# Minibinder mutants against a Caudovirales tail fiber assembly family protein

The target was a Caudovirales tail fiber assembly family protein.

Target sequence: MDRYFYSQKENGFFTDLNKAPSDAVEITTDEWLSLLDGQDNGMKIVSNQEGYPVLTEQPPLSKENLIALAELKKGKLINEANEHMNSRQWPGKAAIGRLKGEELAQYNLWLDYLDALELVDSSSAPDIEWPTPPAVQAR

Starting binder sequence: SSYEETLEQPARILGEEREGELAMAAVEDLRENGEDDSDESIIRAILRVQARDPERGLVISNLHLMIEDIKIKLN

Predicted complex (target, then binder):
């Protein structure tokens, strides 16, 4: 039989009283499930005056949150572009004159895409026009 | 550049390590079940992961942020 505890001090759940802070209160399995369901539907779990967990309204994403998400996306796209080019050995081939024809054209398009990504200003989130990567071609 | 240094390990948007672990577990759950990145699918994945965690139940500081973080990692 699972037991559930909530600590106001940590704003967290525990299943082992020995690991819970001294302020922890016991809640039922149904209360625990209801709180997690409310959280998953956009509510926030906070403590009431008696130290018990209750649901309240969740605030919208802040500007700081939106900037951080944009920075994460920018980084992911840059990494994927570099992986695309490096896995095909394009930088090394270009350096010794072995990249030609359609592959060279694609390499230039991917470098243009990287340049566009580096120009993205995360502080403009959420009003960002993300560059579109070049179409992927089989080798 | 300073941006590249940030990217040597993915920037940690979620403020607590346990929230980051939950988000990654939800990404894995979505991939294993072949689910899309809709808010409903993501929320169900979070719930499934939390229900099977024996250390029990993470209070999420900002669910909207976690959903968007998961979308980025999934796609």
């Amino acid at each position: 039989m699972d037991r559930y505890f909530y600590s106001q001090k940590e704003n967290g759940f525990f299943t082992d009283l020995n690991k819970a802070p001294s302020d922890a209160v016991e809640i039922t399995t149904d209360e625990w499930l209801s709180l997690l369901d409310g959280q998953d539907n956009g509510m926030k779990i906070v403590s009431n005056q008696e130290g018990y967990p209750v649901l309240t309204e969740q605030p919208p994403l802040s500007k700081e949150n939106l900037i951080a998400l944009a920075e994460l996306k920018k980084g992911k796209l840059i990494n994927e572009a570099n992986e695309h080019m490096n896995s095909r050995q394009w930088p090394g081939k270009a350096a010794i004159g072995r990249l030609k024809g359609e592959e060279l054209a694609q390499y230039n398009l991917w470098l243009d895409y990287l340049d566009a990504l580096e120009l993205v200003d995360s502080s403009s989130a959420p009003d960002i026009e993300w560059p579109t990567p070049p179409a992927v071609q089989a080798r | 550049s300073s941006y590249e240094e940030t990217l040597e390990q993915p920037a940690r948007i979620l403020g607590e390590e346990r929230e980051g672990e939950l988000a990654m577990a939800a990404v894995e759950d979505l991939r294993e079940n072949g689910e899309d990145d809709s808010d409903e699918s993501i929320i169900r994945a979070i719930l499934r992961v939390q229900a099977r965690d024996p250390e029990r139940g993470l209070v999420i500081s900002n669910l909207h942020l976690m959903i968007e973080d998961i979308k980025i990692k999934l796609n």

All structures and binding outcomes here are computational predictions, and none has been measured.

## Helix 3 and the central segment

The first mutant carried L47R in binder helix 3, where leucine had rested against target D40. Predicted binding was stronger, and the mutation was kept. Arginine preserved the contact and added a salt bridge to D40, probably suiting the carboxylate better than a nonpolar side chain had.

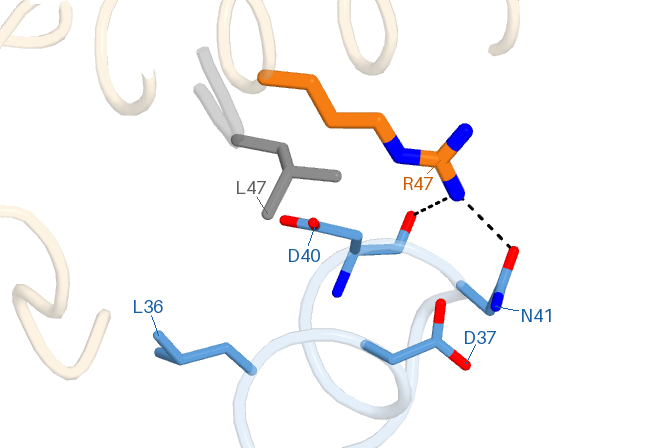
L47R is shown with the old side chain in gray, the new one in orange, and target L36, D37, D40 and N41 in blue. These views use one predicted model apiece and draw its polar contacts as dashes; the discussion ignores those that don't recur across predictions.

L63A shortened a helix 4 leucine that only grazed target Q39, G42 and Q58. Computed binding fell far below that of the best design so far, and the mutant could not be placed reliably on the target. Such light contacts do not explain the loss, though leucine may have supported the binder's own fold.

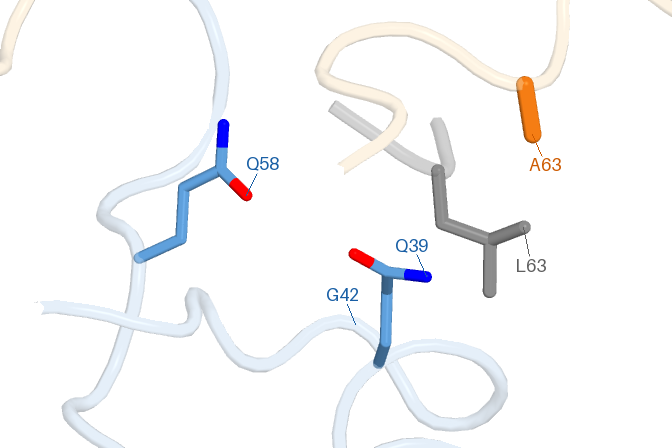
L63A is shown with target Q39, G42 and Q58.

In the binder's strand, L58K replaced a leucine that made a backbone hydrogen bond to target Q39. The calculation disfavored it. Lysine hardly reached target E10, and the binder shifted, gaining a hydrogen bond from its E55 to target T15 while its V59 left target G12. The added charge apparently found no firm partner.

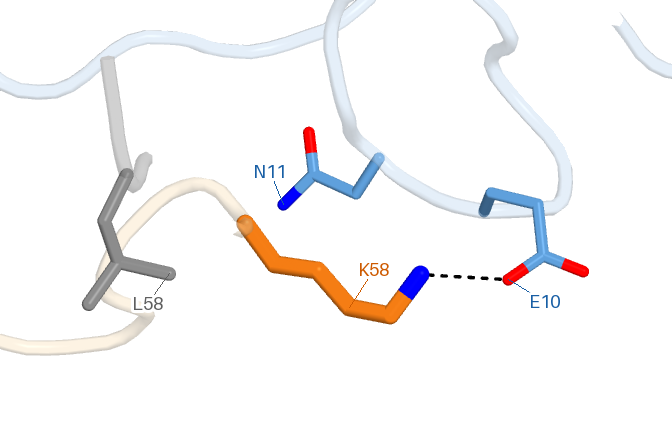
L58K is shown with target E10 and N11.

S61K altered the loop after the strand, where serine made a backbone hydrogen bond to target K44. Predicted binding was weaker. That bond disappeared, and lysine merely brushed target N11, K44 and Q58. A long, positive side chain may fit poorly beside the target's own lysine.

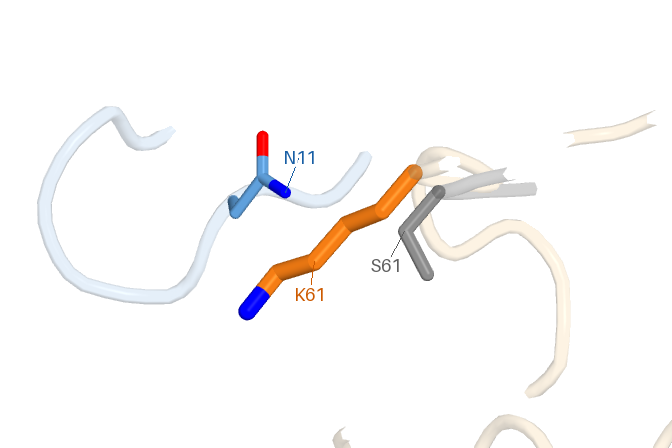
S61K is shown with target N11.

## Helix 4 and the chain ends

I72V removed one carbon from a helix 4 isoleucine lying against target L69, L72 and K73. The modelled interface deteriorated sharply. Valine kept the latter two contacts but lost L69, suggesting that isoleucine's extra reach mattered on this hydrophobic patch. Farther away, binder L58 lost its bond to target Q39, and binder V59 its contact with target G12.

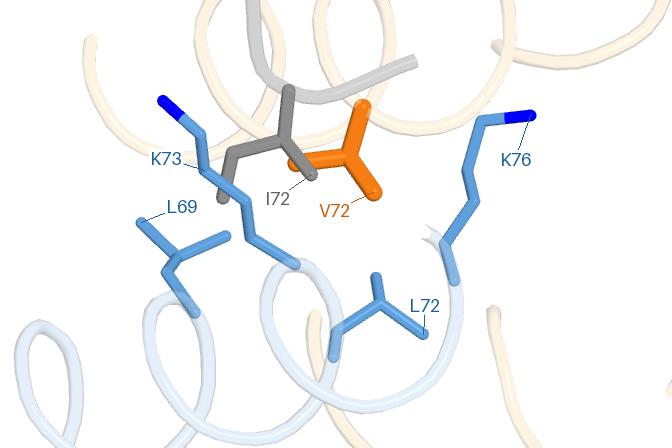
I72V is shown with target L69, L72, K73 and K76.

Y3N/E68M changed an N-terminal tyrosine that touched target I78 and a helix 4 glutamate that touched target L69. The pair was strongly disfavored by the calculation. Asparagine made no lasting contact, whereas methionine stayed against L69, and contacts along binder residues 58–64 were rearranged. Losing the aromatic ring may have been costly, but neither mutation was tested alone.

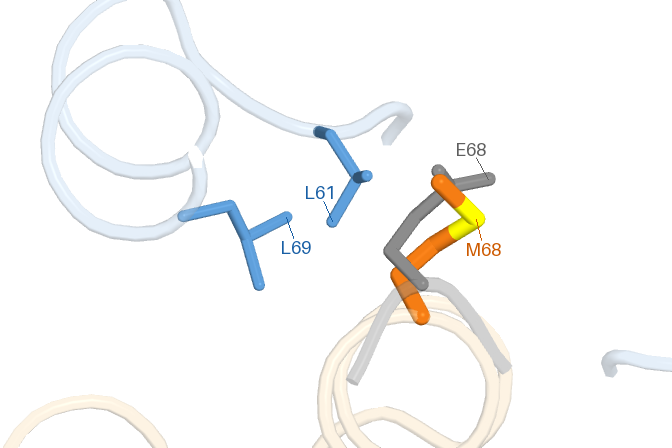
E68M is shown with target L61 and L69.

N75Q lengthened the binder's C-terminal residue, which made a backbone hydrogen bond to target K76. Computed binding went down. Glutamine retained the bond, so the local contacts offered no explanation, although the distant contacts of binder L58 with target Q39 and binder V59 with target G12 were again lost.

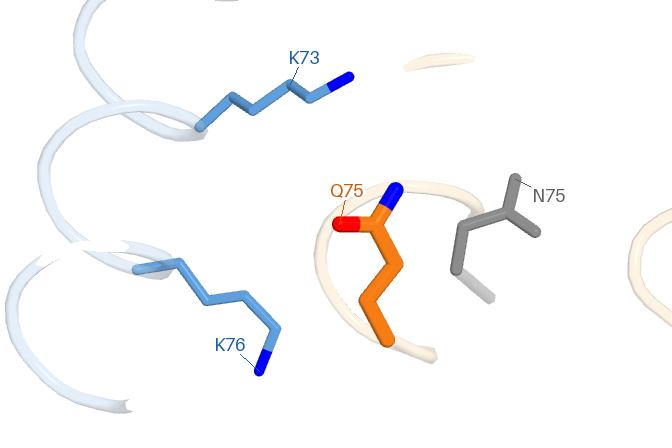
N75Q is shown with target K73 and K76.

## The strand and its adjoining loop

V59Y enlarged a loop valine nestled among target N11, G12, F13 and I45. The mutation was predicted to destabilize the complex. Tyrosine touched only N11, probably because its ring was too large for the site. The binder moved, gaining contacts with target Y4, T15 and L36 but losing others with Q39, Q58 and L69.

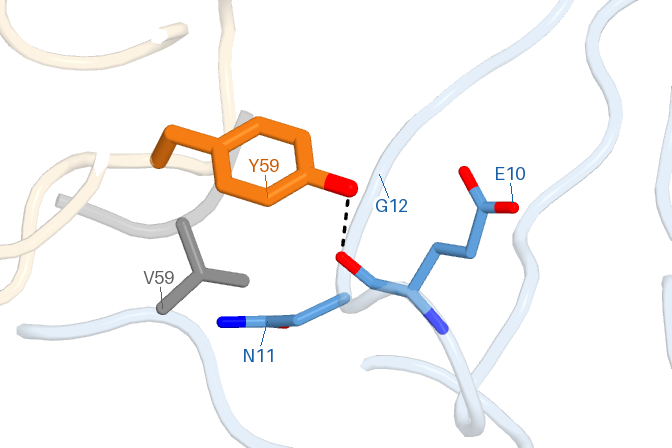
V59Y is shown with target E10, N11 and G12, with the old binder superimposed on the new pose.

G57I added a side chain to the binder's strand, where glycine had made only faint contact with target F13, W32 and L36. The modelled interface improved, and G57I joined L47R in the best design so far. Isoleucine lay against F13 and paired with it through a backbone hydrogen bond. Binder V59 formed a similar bond with target N11, and binder R56 met target F14, although a few contacts lapsed, including the bond from binder L58 to target Q39. A β-branched residue favors an extended backbone and probably helped the two strands pair.

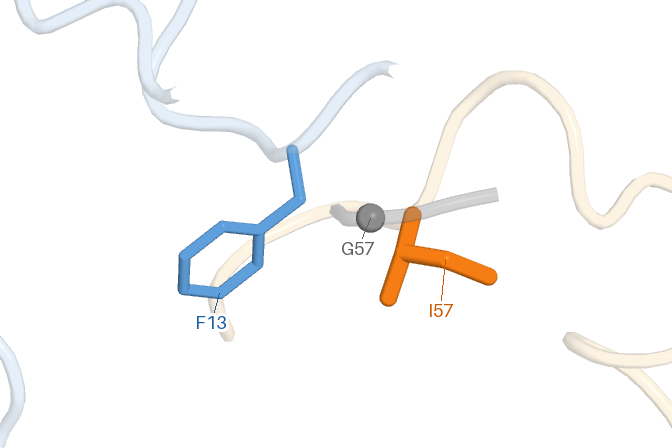
G57I is shown with target F13, with the old binder superimposed on the new pose.

## Around target D40 and Q58

In helix 3, I43H replaced an isoleucine that leaned on target D40. Predicted binding weakened, even though histidine kept the contact and added a hydrogen bond to the D40 backbone. The contacts do not account for this; partly burying a polar ring may have cost more than the bond returned.

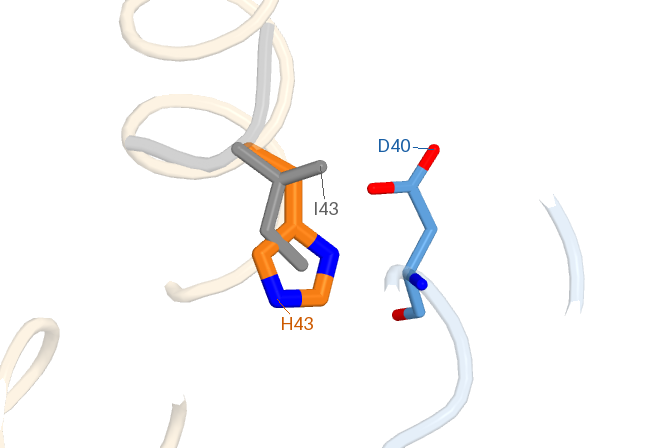
I43H is shown with target D40.

N62S shortened a loop asparagine that sat against target Q58. Computed binding dropped. Serine only skimmed target Q58 and L61 and was probably too short to maintain the packing.

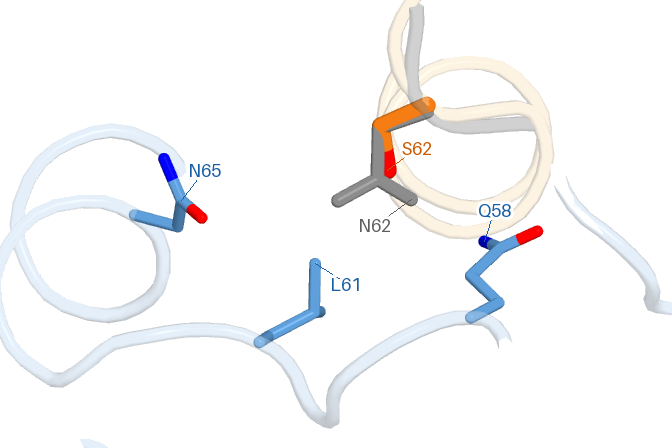
N62S is shown with target Q58, L61 and N65.

R47K/H64P combined two mutations. The helix 3 arginine had bonded to the backbone of target L36 and formed a salt bridge with D40, while the histidine, early in helix 4, had touched target L61. The calculation favored the pair, and both were carried forward. Lysine kept the salt bridge and lay against D40, and proline contacted both Q58 and L61. Binder S61 and N62 gained hydrogen bonds to target K44 and Q58, respectively, while N62 and L63 lost some packing. Proline is well tolerated in a helix's first turn and may have steadied the preceding loop, but the two contributions could not be separated.

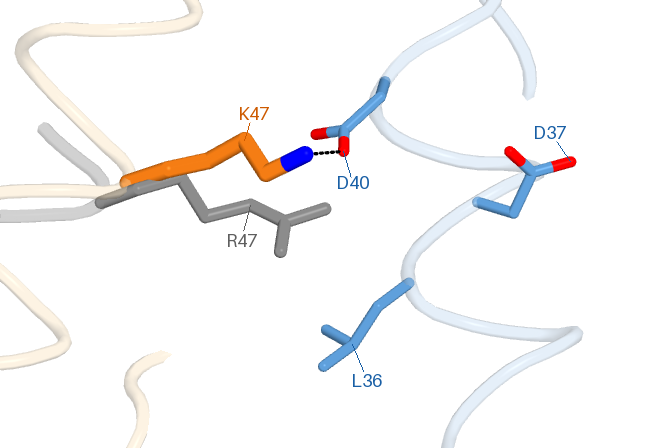
R47K is shown with target L36, D37 and D40.

## Around target L72 and the interface edges

D69I replaced a helix 4 aspartate that scarcely reached target L69 and L72. The mutation was predicted to stabilize the complex and entered the best design so far. Isoleucine settled against target L72, as did binder Q9, while binder I13 lost contact with target L69. A nonpolar side chain probably suited these leucines better than a carboxylate, which is costly to remove from water.

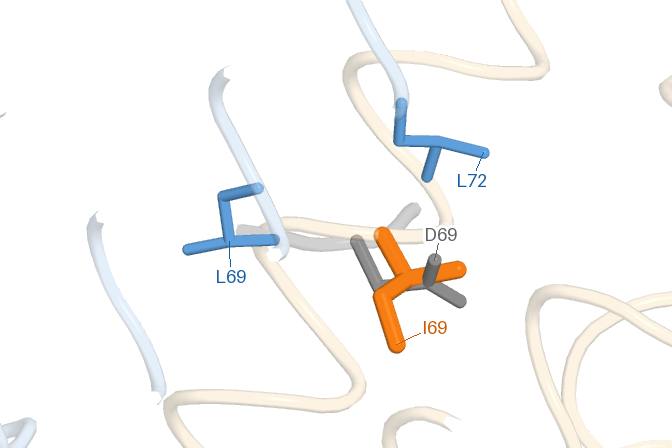
D69I is shown with target L69 and L72.

R56E reversed the charge of a strand arginine that formed a salt bridge with target E10 and rested on F14. Computed binding was about the same, and arginine was retained. Glutamate lost the bridge but still touched F14, suggesting that this charge pair contributed little.

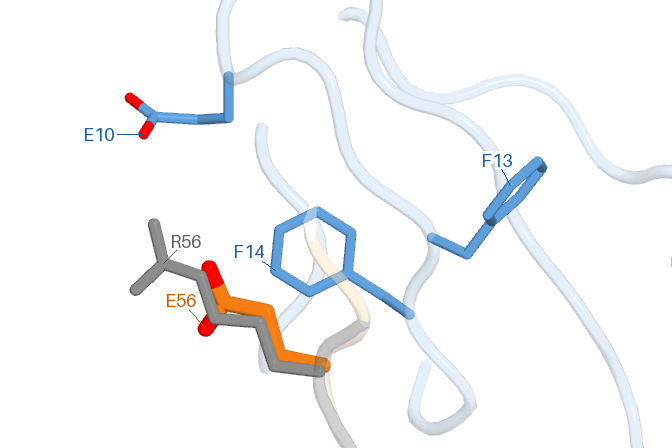
R56E is shown with target E10, F13 and F14.

K73L exchanged a helix 4 lysine in marginal contact with target L72 and K76. The calculation showed no clear preference, so lysine stayed. Leucine met target L72, and binder I72 gained a backbone hydrogen bond to target K76, while binder K47 lost packing against target D40. These changes may have been minor or may have cancelled out.

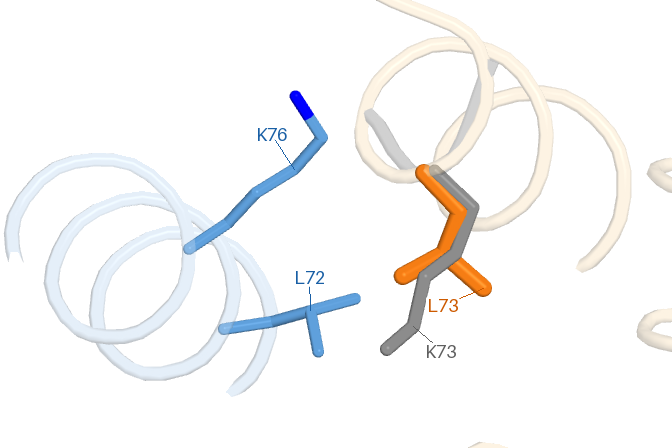
K73L is shown with target L72 and K76.

N75Q was also made in this later background, where the terminal asparagine still had its backbone hydrogen bond to target K76. Predicted binding was essentially unchanged, and the mutation was not adopted. Glutamine lost the bond and only lightly touched target K76 and E80. Since the earlier mutant had kept the bond and fared worse than its parent, that bond probably decided neither outcome.

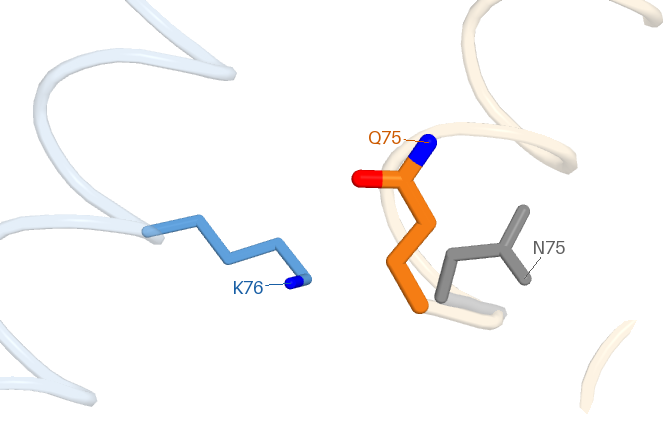
N75Q is shown with target K76.

## The whole interface

The best design overall carried L47K/G57I/H64P/D69I. Its predicted binding was far stronger than that of the starting design, and its interface was modelled with confidence.

Final binder sequence: SSYEETLEQPARILGEEREGELAMAAVEDLRENGEDDSDESIIRAIKRVQARDPERILVISNLPLMIEIIKIKLN

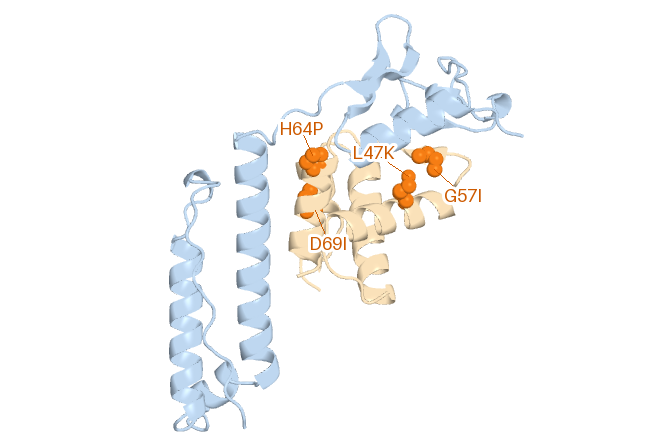
The final complex is shown with the target in pale blue, the binder in pale orange, and side chains that differ from the start as orange spheres.

The predictions favored a binder that engaged three regions of the target. Along the target's N11–F14 strand, they favored backbone pairing, with β-branched, nonpolar side chains at binder positions 57 and 59. Beside target D40, they favored a positive residue at binder position 47 and isoleucine over histidine at 43. On the target helix bearing L69 and L72, they favored isoleucines at binder positions 69 and 72, alongside contacts from binder I13 and L65. Proline at binder position 64 was supported only in combination with K47.

The calculations argued against shortening binder N62, L63 or I72, placing a bulky ring at 59, introducing lysine at 58 or 61, or combining Y3N with E68M. Charge reversal at 56, leucine at 73 and glutamine at 75 offered no predicted gain.